A phenylalanine on a helix surface is the landmark of this site on the HTH arsR-type domain-containing protein from Loigolactobacillus bifermentans. It has glutamates close by and a long helix running alongside, and the design facing it is a 79-residue minibinder. All structures and binding changes here are computational predictions, not experimental observations.

Target sequence: MNVNLDTKKHFVVPKEPVLDEMTTLFKILGDKTRVRILYVLFEAERPVSEIVALVGKSQSTISHQLQTLKQAGLVKNRRDGQTIYYALADTHVITIFSQMIQHATEMDSKNK

Starting binder: DEEKLEYALQLFDINVKQHRRIIKAEGITDEELLKILAKLEDEMYEEFMENYDDKEKLKEIAQKYFDLFMEQIKEFKAQ

Predicted complex (target, then binder):
Amino acid sequence: MNVNLDTKKHFVVPKEPVLDEMTTLFKILGDKTRVRILYVLFEAERPVSEIVALVGKSQSTISHQLQTLKQAGLVKNRRDGQTIYYALADTHVITIFSQMIQHATEMDSKNK
Amino acid sequence: DEEKLEYALQLFDINVKQHRRIIKAEGITDEELLKILAKLEDEMYEEFMENYDDKEKLKEIAQKYFDLFMEQIKEFKAQ
């Protein structure tokens, strides 16, 4: 069904605050350590100790990066007793990261 | 060939992980819905294996099952 919403253009440039938020997210994602953290969280929700072990950086580095990712809305945490678990923040983040992985996997397969 | 099968299995795995993270993020615990979603994953696997050598078809299949997966969640929450 081709529905035009009151004849206005359907191409809309994002308002400046939205554009600023998008560019901030891209800058945050431009770091390999942060991408590694997001990847292991894409595989499963994990306690900080597992993230440290899987990513292979110091606990202080991982804790700092998790705080950065949380402030950016890319991860969330919850406490279960004495353990703090991290997960990807919501369905939007999960879907975006899934598509990035799928695209990168396809690009790698083309280089073979 | 083995490289195409490997890619198909990798793509399948990524999509299953996506589904599992979404189930958790959406708070889905209903046993009936979880069985329906698991059946969709089985069907996606079968279609992937039938088409493992066609990357464009695999992308279409992945999108098809993502849409079906999200539709089931939407319908459940609309009740």

Binder helix 1 makes most of the starting interface. Its I14, K17, Q18 and R21 surround that phenylalanine, target F42, while its Y7, Q10, L11 and I22 lie along the target helix from T91 to S109. From binder helix 3, K55 and K59 reach target S109 and E106, respectively. Each mutant is made from, and compared with, the best design so far: the incumbent.

First up is E3K/R21Y/K59T, and the predicted call is reduced binding. In the incumbent, binder R21 lies against target F42, A44 and I94, binder K59 forms a salt bridge with target E106, and binder E3 grazes target K112. The mutant has no reliable bound structure, so its contacts are unknown and the blame can't be divided.

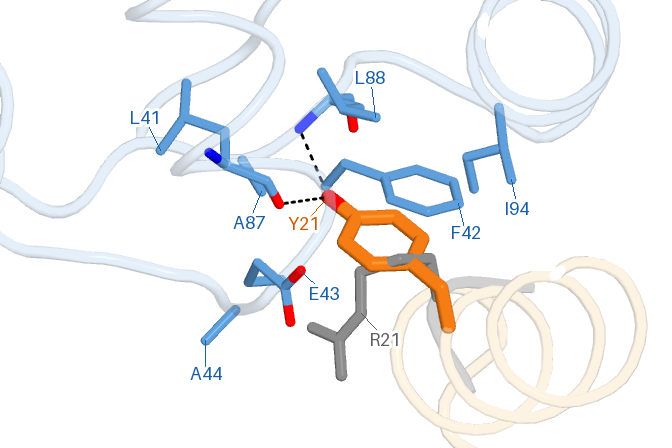
R21Y, with the old side chain in gray, the new one in orange, and target residues including F42, A44 and I94 in blue. Dashes in these pictures mark polar contacts in a single prediction; a bond that most other predictions lack is treated as absent in the text.

Under R20K/K55Y, predicted binding is better. Binder Y55 keeps the lysine's hydrogen bond to target S109 and also rests against S109 and K110. Tyrosine offers a broad ring with a polar tip, which plausibly suits this spot better than a positive charge near a target lysine. Position 20 has no lasting target contact either way, making Y55 the likelier contributor, though it isn't tested alone. Both mutations carry forward.

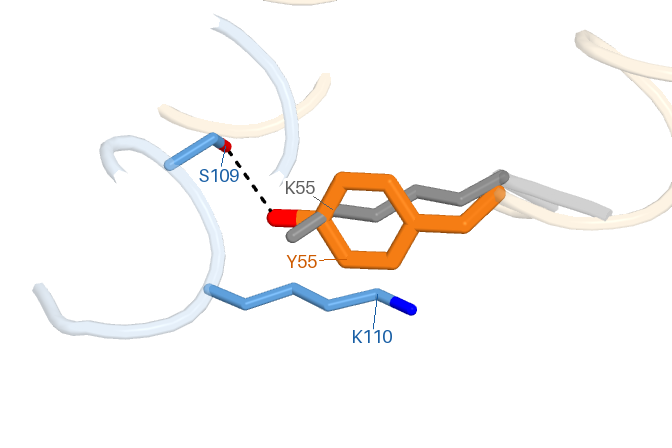
K55Y beside target S109 and K110.

What R21Y/F66Q is predicted to do to binding is weaken it sharply. Binder F66, on helix 3, only brushes target T95, whereas R21 covers the target's F42/A44/I94 patch. The mutant can't be placed with confidence. A rigid ring may fit poorly where flexible arginine lies, or losing the phenylalanine may disturb the binder's own packing.

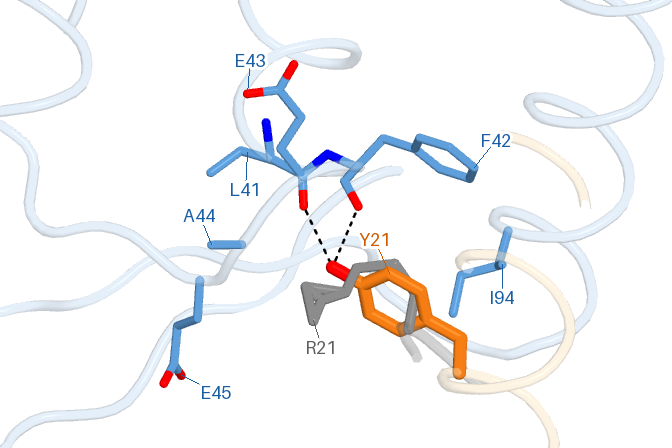
R21Y among target F42, E43, A44 and I94.

Following K59L, the modelled complex is far less stable. Binder K59 lies against target E106 and pairs with its charge, despite having target K110 nearby. Leucine keeps a hydrocarbon surface but can't form a salt bridge. No dependable pose emerges, but as a single mutation this suggests that the charge pair matters.

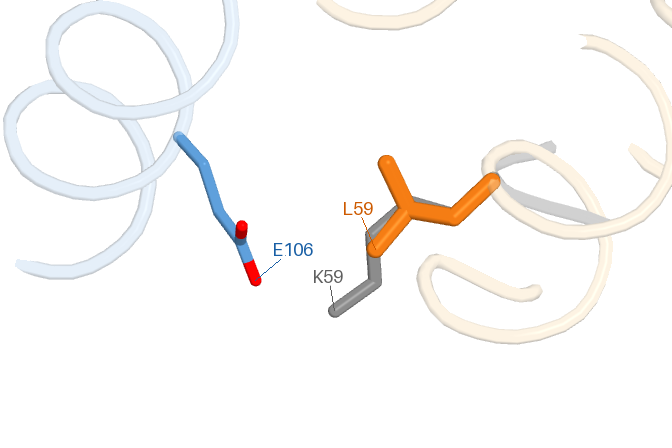
K59L opposite target E106.

Taken alone, K17V is expected to bind less tightly than the incumbent. Valine still touches target F42 and E43, but the lysine's salt bridge to E43 is gone. Binder R21 picks up a contact with target E45, apparently too little to compensate. Valine is also a poorer helix former, which may add to the cost.

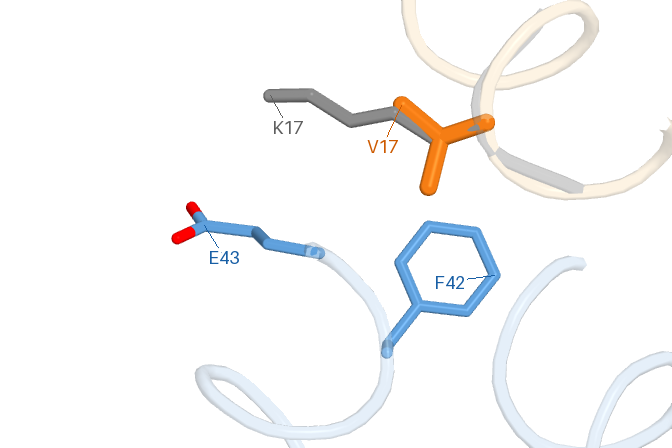
K17V next to target F42 and E43.

With E3Y/I22T/Y55W included, the binder is predicted to underperform the incumbent. The smaller, more polar T22 only skims target T91 and I94, where isoleucine sits snugly. Binder W55 still meets target S109 but loses the hydrogen bond and the K110 contact. Position 3 gives up its faint touch on target K112, and binder I14 slips off target T105, so several losses could contribute.

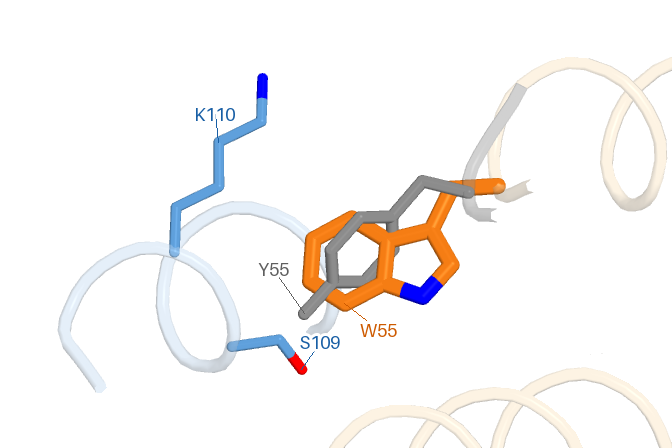
Y55W beside target S109 and K110.

For K24A, the predicted call is enhanced binding. Binder K24, late in helix 1, forms a salt bridge with target E45 but also sits near the positive target R78. Alanine makes no steady contact, while binder R21 gains a hydrogen bond to the backbone of target E43. Relief of repulsion and a better-seated R21 seem to outweigh the lost bridge, so a charge pair is best judged together with its neighbours. A24 stays.

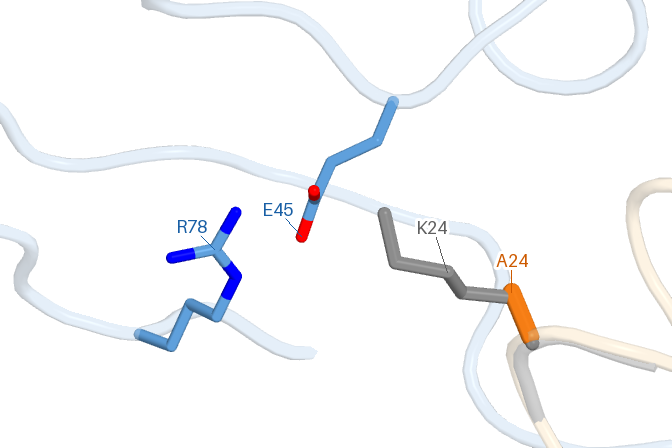
K24A with target E45 and R78.

Under I22L/E56K/K59H, computed binding is much worse, and no trustworthy pose is available to explain it. On paper, E56K removes a repulsion with target E106. But histidine is mostly neutral and probably can't sustain binder K59's bridge to that glutamate, and leucine changes the shape presented to target T91 and I94.

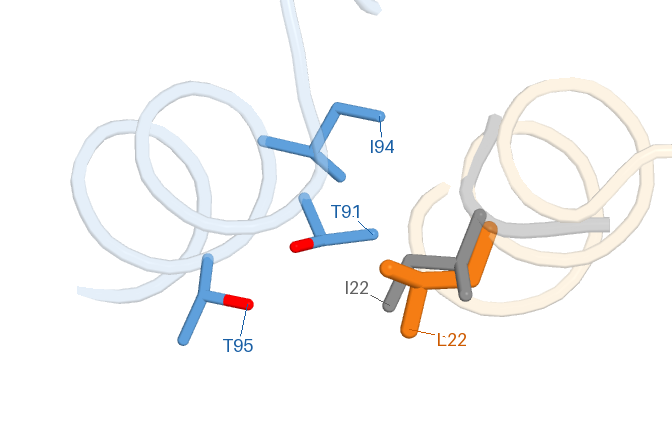
I22L near target T91, I94 and T95.

What Q10K/K59R/F66L does to predicted binding is strengthen it. Binder R59 preserves the salt bridge to target E106, binder Y55 now also reaches that glutamate, and binder E56 no longer sits close to it. Binder K10 keeps the contact with target T105, though near the like-charged K112, and L66 still only brushes target T95. Binder A25 loses contact with target D90. A better arrangement around E106 is a reasonable guess, but no mutation is isolated. All three carry forward.

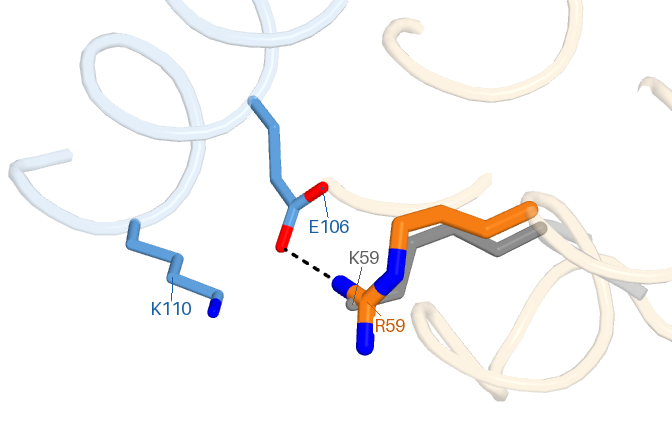
K59R with target E106 and K110.

Following I14V/Q18M/A62V, the complex is predicted to be less stable. The shorter V14 holds target F42 and I101 but no longer reaches Q102 or T105. Binder M18 adds contacts with target I94 and T95 at the price of glutamine's hydrogen bond to S98. On helix 3, V62 grazes target Q99 and Q102, and L66 settles onto target T95. The new nonpolar contacts apparently don't repay the losses.

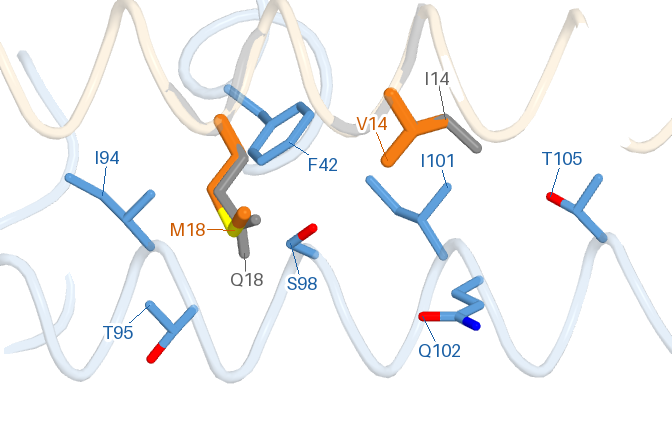
Q18M and I14V facing target F42, S98, I101, Q102 and T105.

On its own, R59I is expected to bind far less tightly than the incumbent. Isoleucine hardly reaches target E106, and the salt bridge disappears. Binder Y55 also loses its packing against target E106 and S109, and binder R21 loses its backbone hydrogen bond to target E43. Together with K59L, this suggests that a long, positive side chain here helps seat the whole binder.

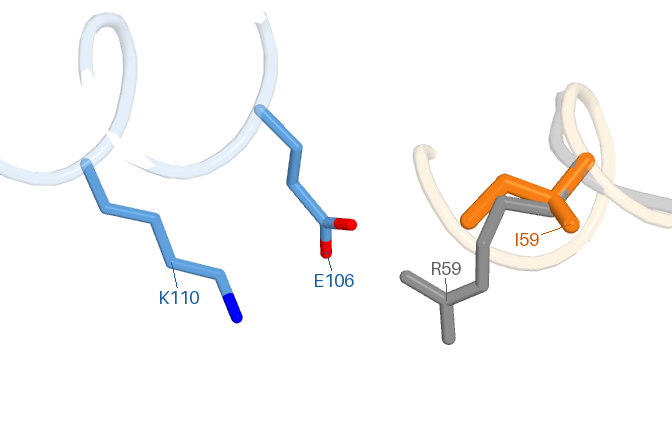
R59I with target E106 and K110.

As long as it carries E3Q/I14M/I22Y, the binder is predicted to fall well short of the incumbent. Binder I14 normally nestles among target F42, I101, Q102 and T105, with I22 against target T91 and I94 and E3 against target K112. Longer or bulkier replacements may crowd the isoleucine sites, but with no convincing bound model that remains conjecture.

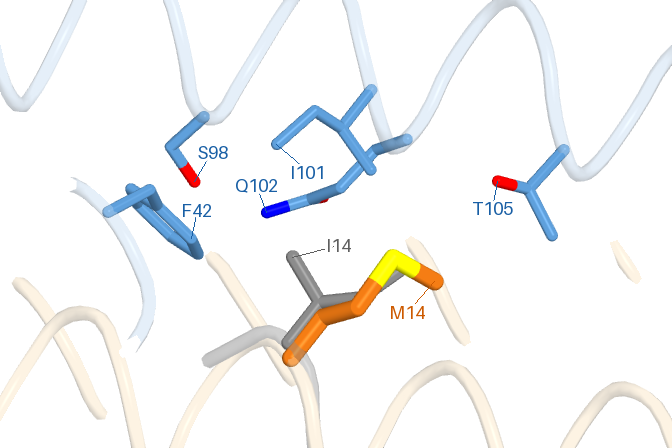
I14M among target F42, I101, Q102 and T105.

Next is E6D/R21Y/I22V, where the predicted call is greatly reduced binding. Binder E6 only skims target K112, valine trims the side chain facing target T91 and I94, and tyrosine replaces the arginine that bonds to the target's E43 backbone. The mutant's placement is uncertain. That holds for every R21Y mutant so far, which casts suspicion on it, although it always comes with other mutations.

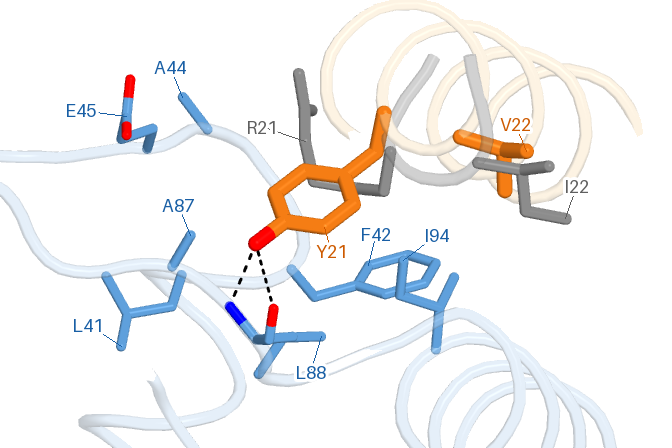
R21Y and I22V near target F42, A44 and I94.

Under Q18M/R21Q/R59K, modelled binding is worse. Binder Q21 retains target I94 but lets go of F42, A44 and the E43 backbone. Binder M18 again lacks the hydrogen bond to target S98. K59 keeps the bridge to target E106, yet binder Y55 leaves that glutamate and binder E56 is close to it again. This reverses the shifts seen with K59R, hinting that arginine organizes this corner better.

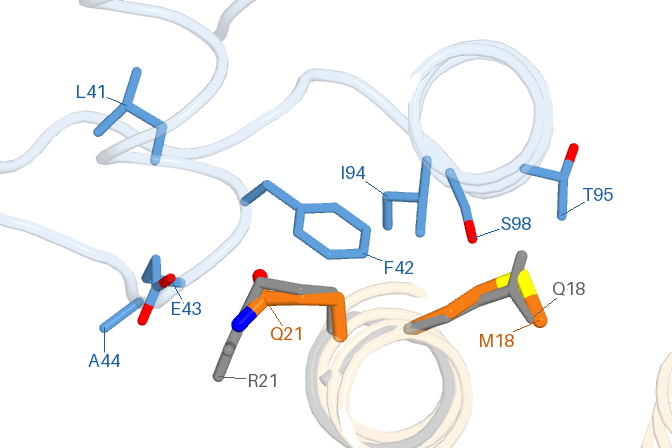
R21Q and Q18M with target F42, E43, I94 and S98.

What E6Y/K10L does to computed binding is weaken it severely. Binder L10 still rests on target T105 and sheds the like-charge pairing with K112, while Y6 finds no steady partner in place of glutamate's light touch on target K112. Farther along helix 1, R21 loses its hydrogen bond to the target's E43 backbone. The local contacts don't explain so large a drop.

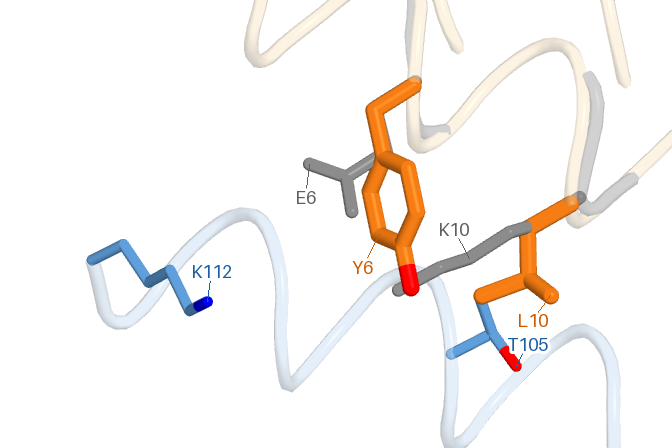
K10L and E6Y near target T105 and K112.

Following Y7F/K10H/K17E, the predicted complex is much less stable and has no well-defined geometry. Charge reversal is the obvious suspect, since binder E17 would face target E43, the lysine's former salt-bridge partner. Still, binder Y7 loses its hydroxyl beside target T105, E106 and S109, and H10 changes what is offered to target T105, so these may share the blame.

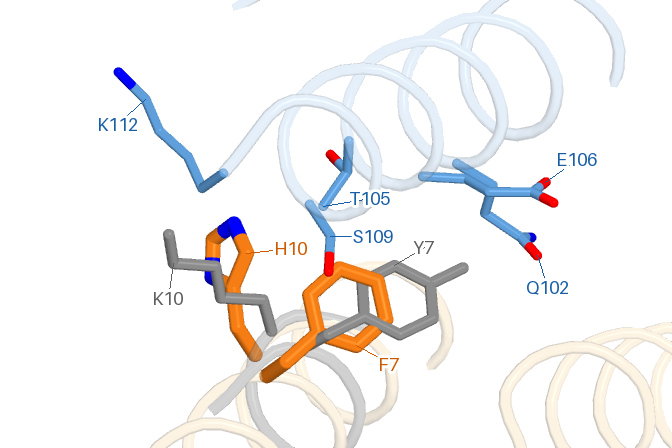
Y7F and K10H along target T105, E106, S109 and K112.

Taken as a whole, Y7W/N15A/K17H is expected to bind far more weakly than the incumbent. Tryptophan may be too large for binder Y7's place on the target helix, and H17 probably forfeits the bridge to target E43. Binder N15 has only a marginal contact with target Q102 to lose. Without a credible pose, these ideas can't be checked.

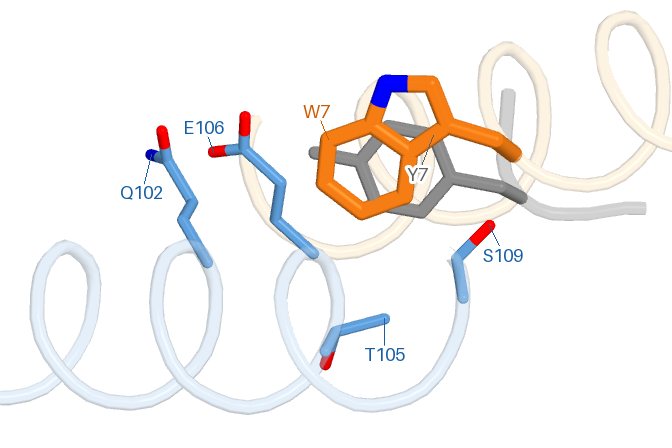
Y7W against target T105, E106 and S109.

With Q18A/Y55K in place, the binder is predicted to trail the incumbent badly. Binder A18 still touches target F42 but loses both packing and hydrogen bonding at S98. Binder K55 merely grazes target E106, giving up tyrosine's hold on S109 and K110. Binder I14 also comes off target T105. A new contact from L66 to target T95, and less like-charge crowding at binder K10 and R59, evidently don't make up for this.

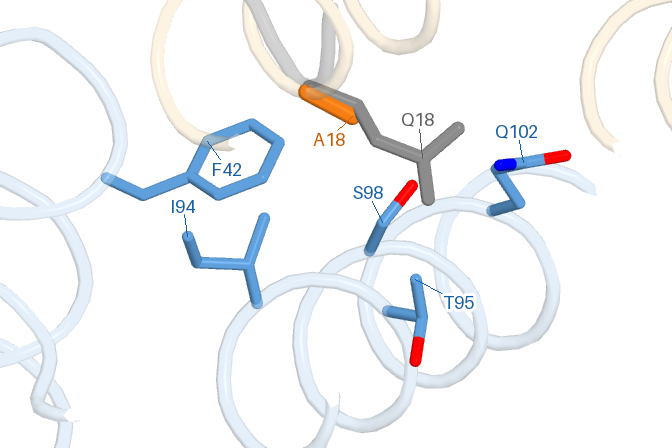
Q18A with target F42, S98 and neighbouring residues.

Looking at D1S/H19F/A25S, the predicted call is enhanced binding. Neither position 1, at the binder's N terminus, nor position 19, in helix 1, has a steady target contact before or after. Binder S25 lightly touches target K76, T91 and I94, as alanine does, and now D90 as well. These contacts don't account for the gain, which might arise within the binder itself. All three mutations are kept.

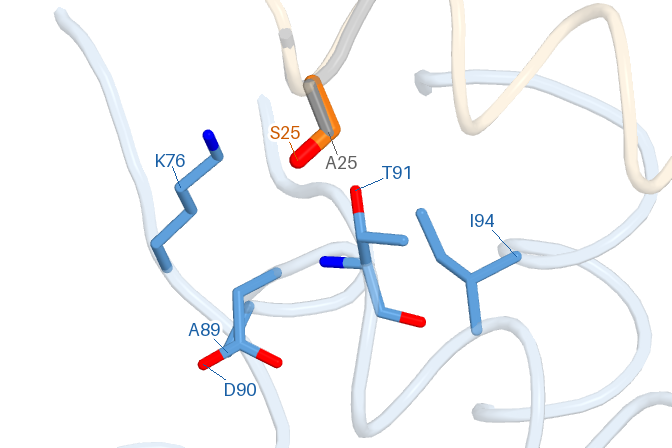
A25S near target K76, D90, T91 and I94.

That mutant is the best design overall. It carries D1S/Q10K/H19F/R20K/K24A/A25S/K55Y/K59R/F66L, has a confidently modelled interface, and is predicted to bind far better than the start.

Final binder: SEEKLEYALKLFDINVKQFKRIIASEGITDEELLKILAKLEDEMYEEFMENYDDYEKLREIAQKYLDLFMEQIKEFKAQ

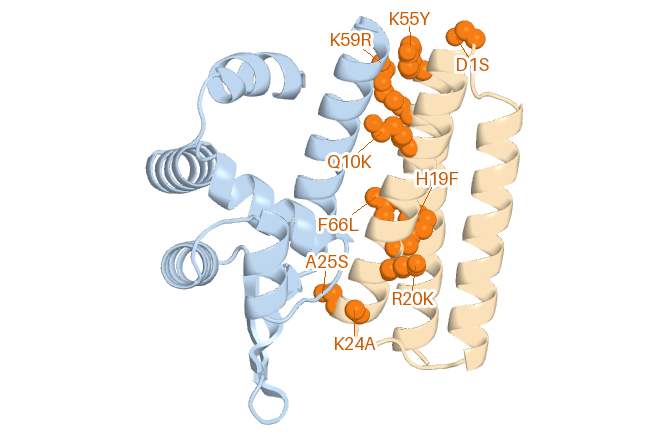
The final complex, with the target in pale blue, the binder in pale orange, and side chains that differ from the start as orange spheres.

So what does this target want? The predictions favor a helix that surrounds target F42, with positive side chains placed to meet target E43 and E106. The cleanest evidence, from single mutations, supports lysine or arginine at binder position 59, lysine over valine at 17, and alanine over lysine at 24, where target R78 lies close.

Combined mutations give more tentative support to the rest. They favor isoleucine at binder positions 14 and 22 for close nonpolar packing, glutamine at 18 to hydrogen-bond with target S98, and arginine at 21 to cover target F42 while reaching the E43 backbone. Tyrosine is preferred at binder position 55, where it both packs and hydrogen-bonds at target S109, and is worth keeping at 7.

Above all, the predictions argue against a hydrophobic replacement at binder position 59. They also disfavor designs with tyrosine at 21, an acid at 17, or tryptophan in place of either interface tyrosine, and those that trade the hydrogen bond at 18 for extra nonpolar contact.